# Reading a minibinder's interface with a DUF2383 protein

The surface this binder covers is a long, helical face of a DUF2383 domain-containing protein from Pseudomonadota. Leucines, isoleucines and aromatic rings run down its middle, with charged side chains along the edges. An 83-residue minibinder lies against it, mainly using its first and third helices.

Target sequence: MADADDILNARRTELETIDQAIMGEVIGVAQAIGDLRKALDALDGHLDEREFESAAALGYQDIASAFIFLQRTLGGLQSAEHNRHEFISSIAEQLQCAHEDAEPLVTARLQCLEPKQALNGEELAASKARLQQRLDEMIG

Starting binder: SIYILLEVIDVYKQIALFLYKAAEKLNKNKSGITEEDIKEIFKEGREAIKKAIDEGDDEKALEILKEIGDYLQDLFDKFFLNN

Predicted starting complex, target first:
Amino acid sequence: MADADDILNARRTELETIDQAIMGEVIGVAQAIGDLRKALDALDGHLDEREFESAAALGYQDIASAFIFLQRTLGGLQSAEHNRHEFISSIAEQLQCAHEDAEPLVTARLQCLEPKQALNGEELAASKARLQQRLDEMIG
Amino acid sequence: SIYILLEVIDVYKQIALFLYKAAEKLNKNKSGITEEDIKEIFKEGREAIKKAIDEGDDEKALEILKEIGDYLQDLFDKFFLNN
């Protein structure tokens, strides 16, 4: 019987793909935030000027474009997180455990969410123990 | 890190407060919405997103953020498109 580590190692390429997608989307979100803050700071500096209304028309377009780009990037992150959720469910099916029991095992292997060693080590050990108990109950 | 979503709502708050200041300066805030109303919505939204992330419910955090983004779009429409 393959243990959880064997199953996750056999599906390492899927893990790496999910990891890279989430990391890429987080980087994109950070870039979009930076662009949007720059646009806001530029226009905010002109609020007290008598020509604000004419400058604001162009500034609003820049803010709106950056806002739309940020929203699109967040949609990409949502899709990547959904793919992670589906992968965890597939792992839980292979292990015959609840989604919640498989999640820490998968999360510990994702670099985009780099778990803190102490917290994830204890959580991983607890998750493995619950999983082994549930397998024993099912196989009997 | 999914905690980047807290920076997103912080920048959404910056946009909302900018829109409020611009609407006041241009005498276009006919909605009755106050600066305190805006601050409270973003405070509550930020707390809800952080709670969702702390509980591992990343999809819920993203859903809440979408709702805040929709509110921000409505605020712009109320201040500037419906004069």

All structures and outcomes here come from computation, and none from experiment. Every mutation is in the binder, and each variant is compared with the template, the best design so far.

## Lysine 25 to histidine

Should lysine 25 to histidine go into affinity maturation? No; it is predicted to weaken binding. The lysine, on the first helix, rests against the target's Leu47, whereas histidine meets Phe52. Far away, the binder's Asp58 loses its salt bridge to the target's Arg84, so the cost may not be purely local.

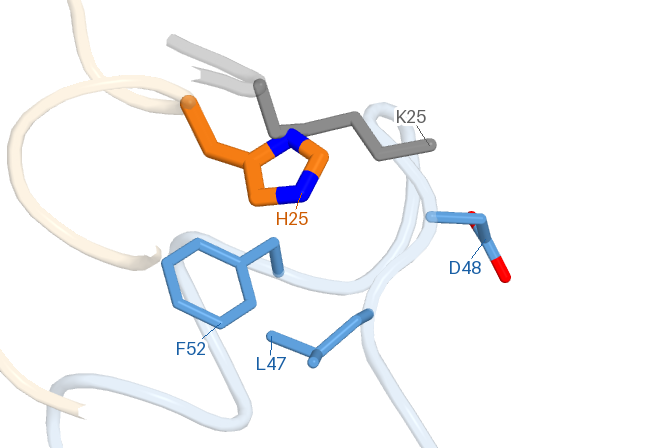
Lysine 25 to histidine near the target's Leu47, Asp48 and Phe52, with the old side chain gray, the new one orange and target residues blue. Throughout, dashed lines are the polar contacts of just the one model drawn; the description keeps to bonds found in a majority of the models.

## Valine 11 to tryptophan, leucine 26 to histidine

With valine 11 to tryptophan and leucine 26 to histidine, is predicted binding stronger or weaker? Much weaker. In the template, Val11 fits against the target's Ile33, Leu36 and Arg37, and Leu26 against Phe52 and Glu53. The variant cannot be placed reliably. Tryptophan may be too bulky, but histidine could share the blame.

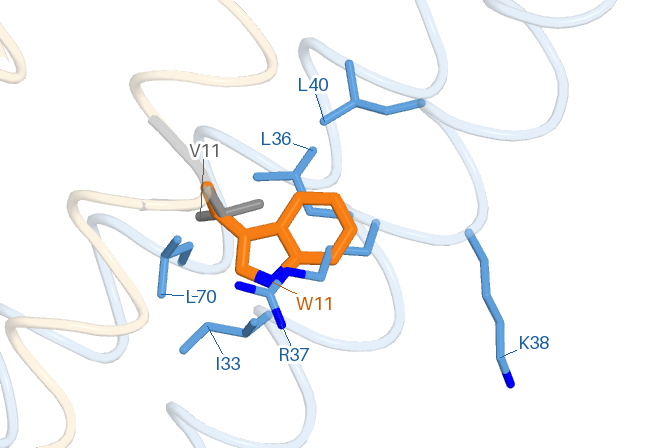
Valine 11 to tryptophan, overlaid on the template's pose, near the target's Ile33, Leu36 and Arg37.

## Valine 8 to methionine

What does valine 8 to methionine do to predicted affinity? It falls sharply. Valine sits among the target's Ile33, Leu70 and Leu74, and with methionine no dependable arrangement emerges. Both are hydrophobic, so the likely problem is a long side chain where a short, branched one fits.

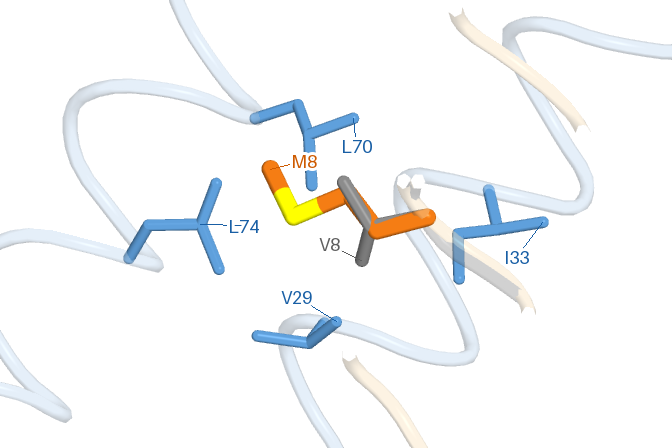
Valine 8 to methionine, overlaid on the template's pose, near the target's Ile33, Leu70 and Leu74.

## Isoleucine 2 to phenylalanine, lysine 21 to leucine

Would isoleucine 2 to phenylalanine with lysine 21 to leucine bind better or worse than the template? Worse, by prediction. Ile2, in the opening loop, touches the target's Leu77 and Glu81; Lys21 touches Leu47 and forms a salt bridge with Asp44. Leucine cannot make that bridge, but the variant's placement is uncertain and neither mutation is isolated.

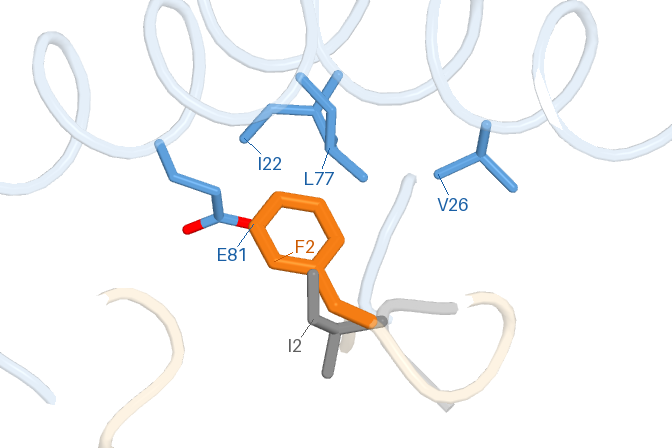
Isoleucine 2 to phenylalanine, overlaid on the template's pose, near the target's Leu77 and Glu81.

## Isoleucine 15 to aspartate

Does isoleucine 15 to aspartate make the binder stickier? No, it is predicted to be far less sticky. Isoleucine lies against the target's Leu36 and Leu40, and the variant finds no trustworthy fit. Burying a negative charge among leucines probably strips away its water without supplying a partner.

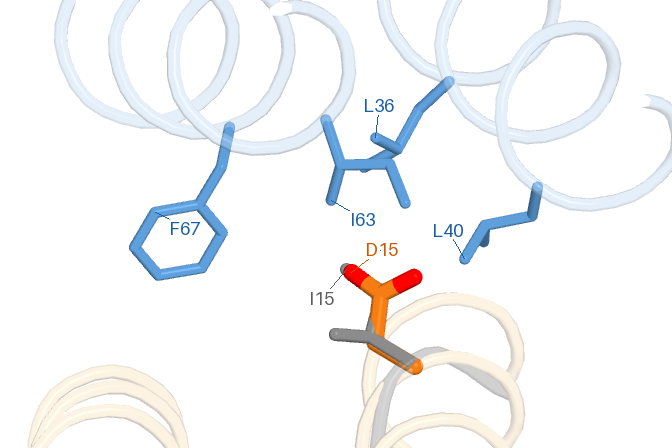
Isoleucine 15 to aspartate, overlaid on the template's pose, near the target's Leu36 and Leu40.

## Leucine 65 to tryptophan

Imagine changing only leucine 65 to tryptophan: how does affinity compare? It is expected to be far lower. This third-helix leucine meets the target's Leu74. The variant has no convincing docked position, suggesting too little room for a rigid double ring.

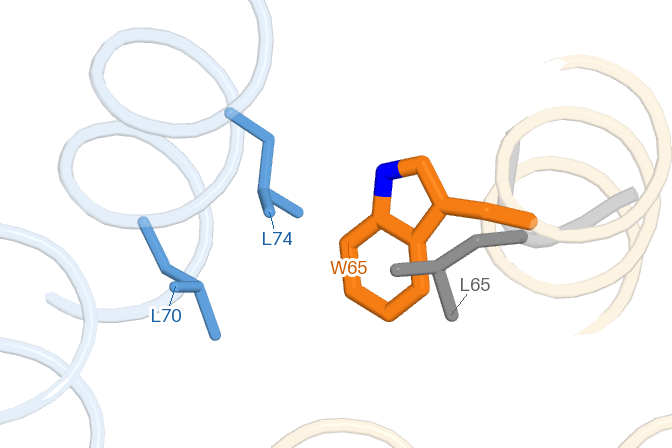
Leucine 65 to tryptophan, overlaid on the template's pose, near the target's Leu70 and Leu74.

## Leucine 62 to phenylalanine

Should leucine 62 to phenylalanine go into affinity maturation? Yes; it is predicted to boost binding greatly. Leucine touches only the target's Gln78, while phenylalanine also reaches Leu77, and the binder's Glu59 gains a hydrogen bond to Gln78. The ring seems to cover hydrophobic surface that leucine left unused. This variant becomes the template.

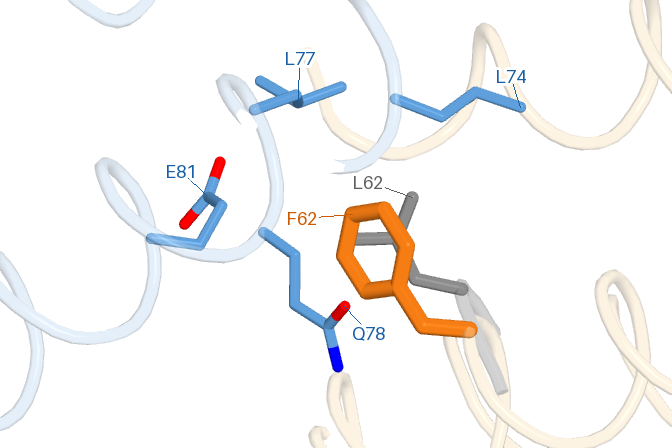
Leucine 62 to phenylalanine near the target's Leu77, Gln78 and Glu81.

## Isoleucine 15 to histidine, phenylalanine 76 to asparagine

With isoleucine 15 to histidine and phenylalanine 76 to asparagine, is predicted binding stronger or weaker? Stronger. Histidine keeps the target's Leu40 and exchanges Leu36 for Ile63 and Phe67. Unlike aspartate, it can stay neutral and offer a flat ring. Asparagine preserves phenylalanine's contact with the target's Tyr60 and adds a hydrogen bond to it.

The binder shifts, and its Gln14 gains a hydrogen bond to the target's Asp41, while its Glu59 loses the bond to Gln78 and its Phe80 leaves Tyr60. The credit cannot be divided, and both mutations enter the template.

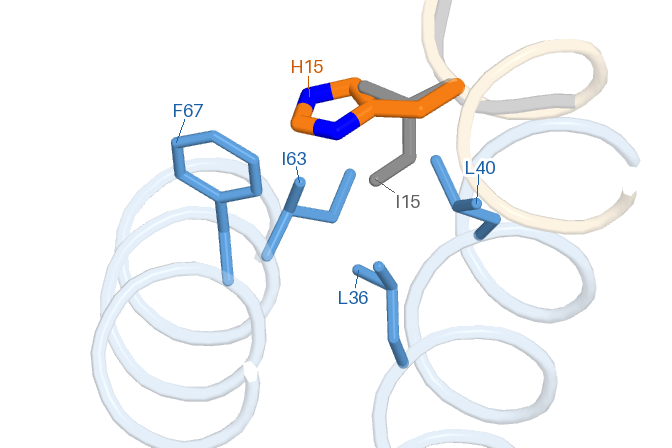
Isoleucine 15 to histidine, with the old binder overlaid on the new pose, near the target's Leu40, Ile63 and Phe67.

## Phenylalanine 62 to leucine, glutamate 67 to phenylalanine

How does predicted affinity respond to phenylalanine 62 to leucine plus glutamate 67 to phenylalanine? It falls. Leucine keeps the target's Leu77 and Gln78 but misses Glu81, which the ring now reaches. Binder position 67 has no lasting target contact in either form. Despite contacts gained elsewhere, losing the ring is the likelier cause, given the earlier single mutation.

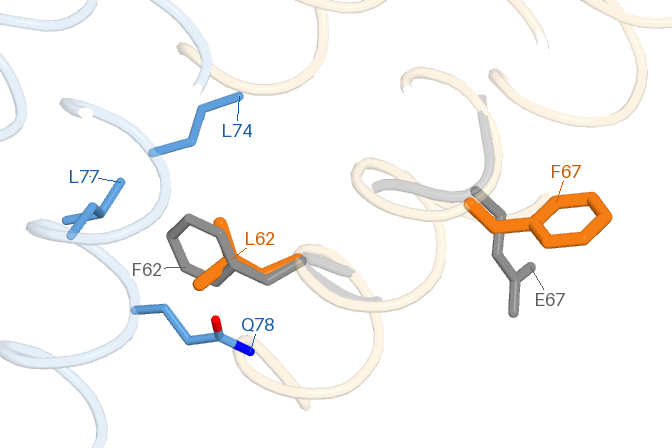
Phenylalanine 62 to leucine and glutamate 67 to phenylalanine, with the old binder overlaid on the new pose, and the target's Leu74, Leu77 and Gln78.

## Alanine 22 to leucine, glutamate 55 to aspartate

Would alanine 22 to leucine with glutamate 55 to aspartate bind better or worse? Neither; the prediction is about the same. Alanine touches the target's Phe52, whereas leucine, with the binder shifted, only grazes Leu47, Ala56 and Tyr60. The binder's Phe80 returns to Tyr60, and position 55, on the second helix, makes no consistent contact. The template stays.

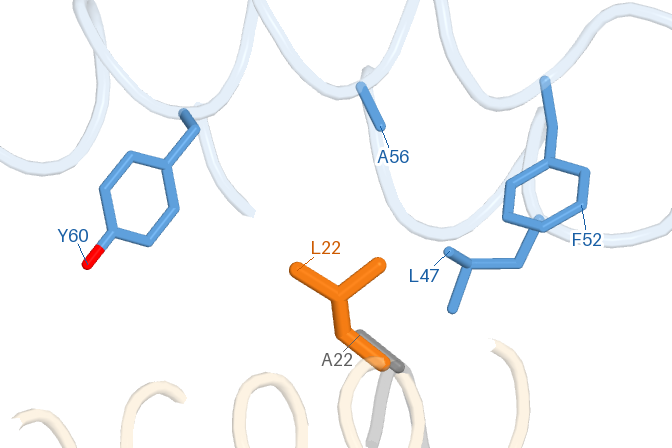
Alanine 22 to leucine near the target's Leu47, Phe52, Ala56 and Tyr60.

## Lysine 25 to arginine, glutamate 59 to tyrosine

Do lysine 25 to arginine and glutamate 59 to tyrosine make the binder stickier? No, it is modelled as about equally sticky. Arginine keeps lysine's current contact with the target's Phe52 and hydrogen-bonds to the backbone of Leu47 and Glu49. Tyrosine skims Gln78, where glutamate has no stable contact. The binder moves and its Asn76 loses the hydrogen bond to Tyr60, perhaps cancelling the gains. Neither mutation is kept.

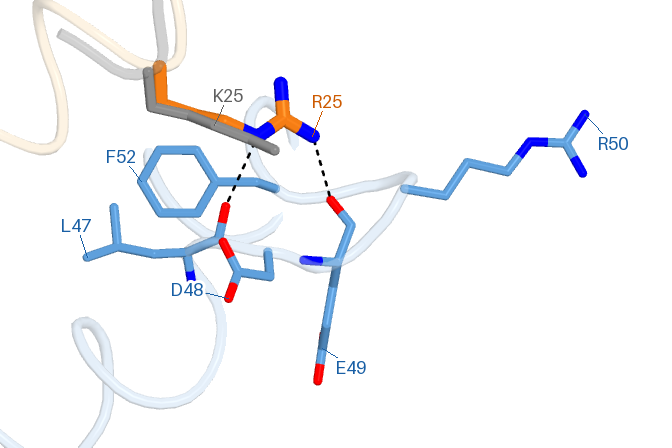
Lysine 25 to arginine near the target's Leu47, Glu49 and Phe52.

## Phenylalanine 18 to valine, alanine 22 to methionine

Imagine phenylalanine 18 to valine together with alanine 22 to methionine: how does affinity compare? It is expected to be higher. Valine retains the target's Leu40 and Leu43 but gives up Asp44, Leu47 and Ile63. One turn along, methionine trades alanine's Phe52 contact for Leu43, Leu47, Ala56 and Tyr60. Shrinking one side chain may make room for the other, though neither is tested alone.

As the binder resettles, its Leu19 and Phe80 meet Tyr60, its Lys21 gains a salt bridge to Asp48, and its Val8 leaves Leu70. Both mutations join the template.

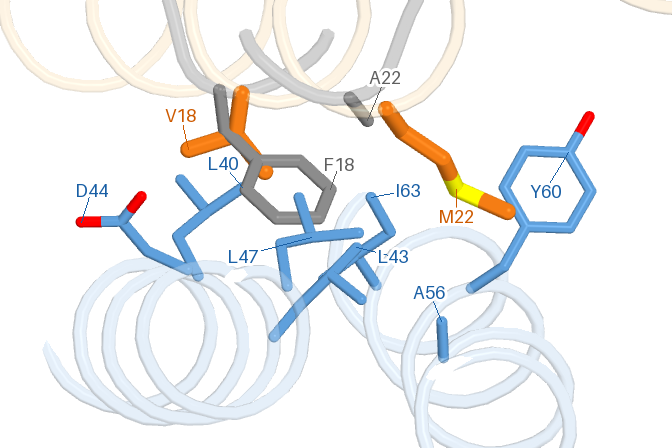
Phenylalanine 18 to valine and alanine 22 to methionine near the target's Leu40, Leu43, Leu47, Ala56 and Tyr60.

## Tyrosine 3 to phenylalanine

Should tyrosine 3 to phenylalanine go into affinity maturation? It is optional; predicted binding seems unaffected. Tyrosine touches the target's Leu119 and phenylalanine makes no regular contact, so this one probably contributes little. The template keeps tyrosine.

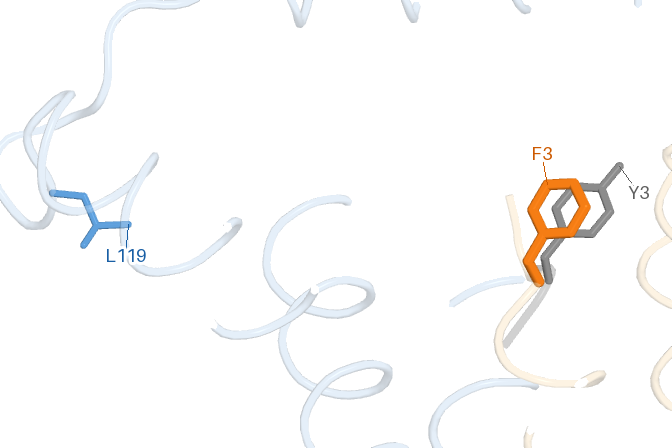
Tyrosine 3 to phenylalanine near the target's Leu119.

## Valine 11 to glutamate, valine 18 to arginine

With valine 11 to glutamate and valine 18 to arginine, is predicted binding stronger or weaker? Much weaker. Glutamate forms a salt bridge with the target's Arg37 and keeps Ile33 but loses Leu36. Arginine keeps Leu40 and Leu43 and bridges to Asp41 and Asp44. Meanwhile the binder's Gln14 loses Leu40 and Asp41, and its Phe62 loses Glu81. The new bridges probably cannot repay the cost of bringing charges into a hydrophobic strip.

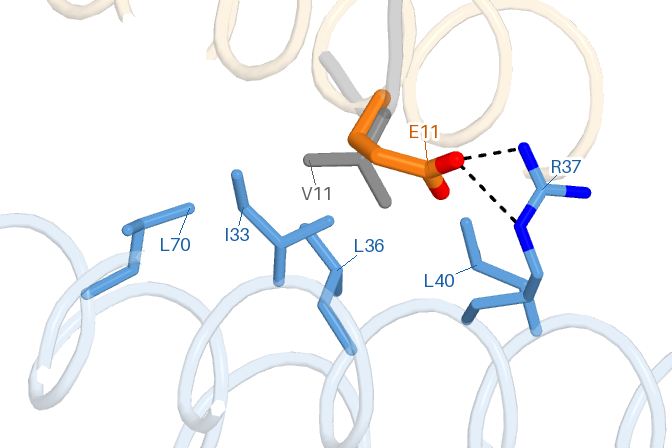
Valine 11 to glutamate near the target's Ile33, Leu36 and Arg37.

## Valine 11 to isoleucine, leucine 65 to methionine

What do valine 11 to isoleucine and leucine 65 to methionine do to predicted affinity? It holds steady. Isoleucine adds the target's Leu40 to valine's contacts, while methionine loosens the contact with Leu74. Modest hydrophobic swaps seem tolerated here, although opposing effects could cancel. Neither is carried forward.

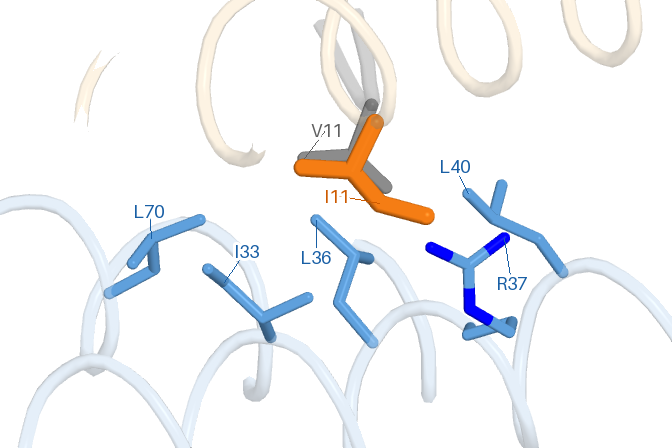
Valine 11 to isoleucine near the target's Ile33, Leu36, Arg37 and Leu40.

## Isoleucine 2 to leucine

Would isoleucine 2 to leucine bind better or worse? Neither; it is predicted to match the template. Leucine adds the target's Leu77 to isoleucine's contact with Glu81, but the binder's Phe62 loses Glu81. The exchange appears even, and isoleucine stays.

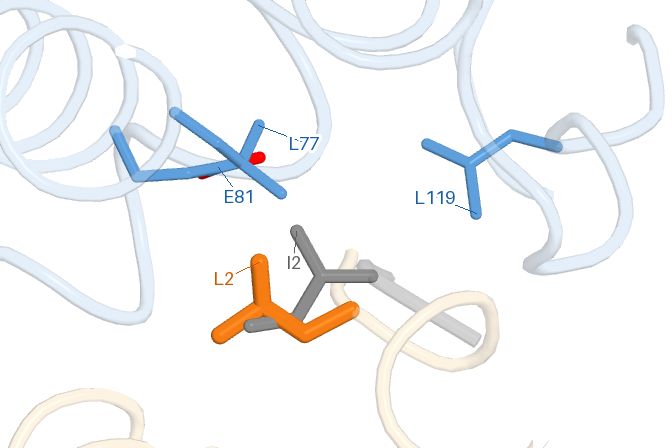
Isoleucine 2 to leucine near the target's Leu77, Glu81 and Leu119.

## What this target wants

The best design is the template that gained Val18 and Met22, on top of Phe62, His15 and Asn76. Its modelled interface is confident, and it is predicted to bind far better than the start.

Final binder: SIYILLEVIDVYKQHALVLYKMAEKLNKNKSGITEEDIKEIFKEGREAIKKAIDEGDDEKAFEILKEIGDYLQDLNDKFFLNN

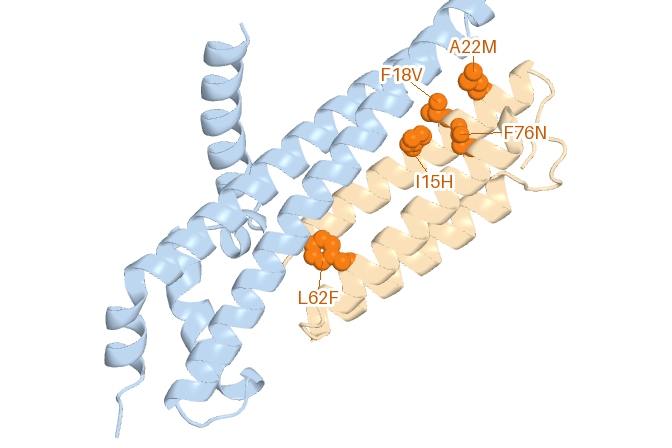
The final complex, with the target pale blue, the binder pale orange and side chains that differ from the start as orange spheres.

The predictions favor compact hydrophobic side chains at binder positions 8 and 11, against the target's Ile33, and a medium-sized one at 65, against Leu74. The clearest gain is phenylalanine at 62, across the target's Leu77, Gln78 and Glu81.

Two combinations are favored as pairs: histidine 15 near the target's Phe67 with asparagine 76 bonded to Tyr60, and a small valine 18 with a long methionine 22 covering the target's Leu40, Leu43 and Leu47. At the edges, they support retaining the binder's Lys21 opposite Asp44 and Asp48, and lysine or arginine at 25.

They argue against extra length at 8, tryptophan at 65 and possibly at 11, histidine at 25, aspartate at 15, and charging 11 and 18 together, even when salt bridges form.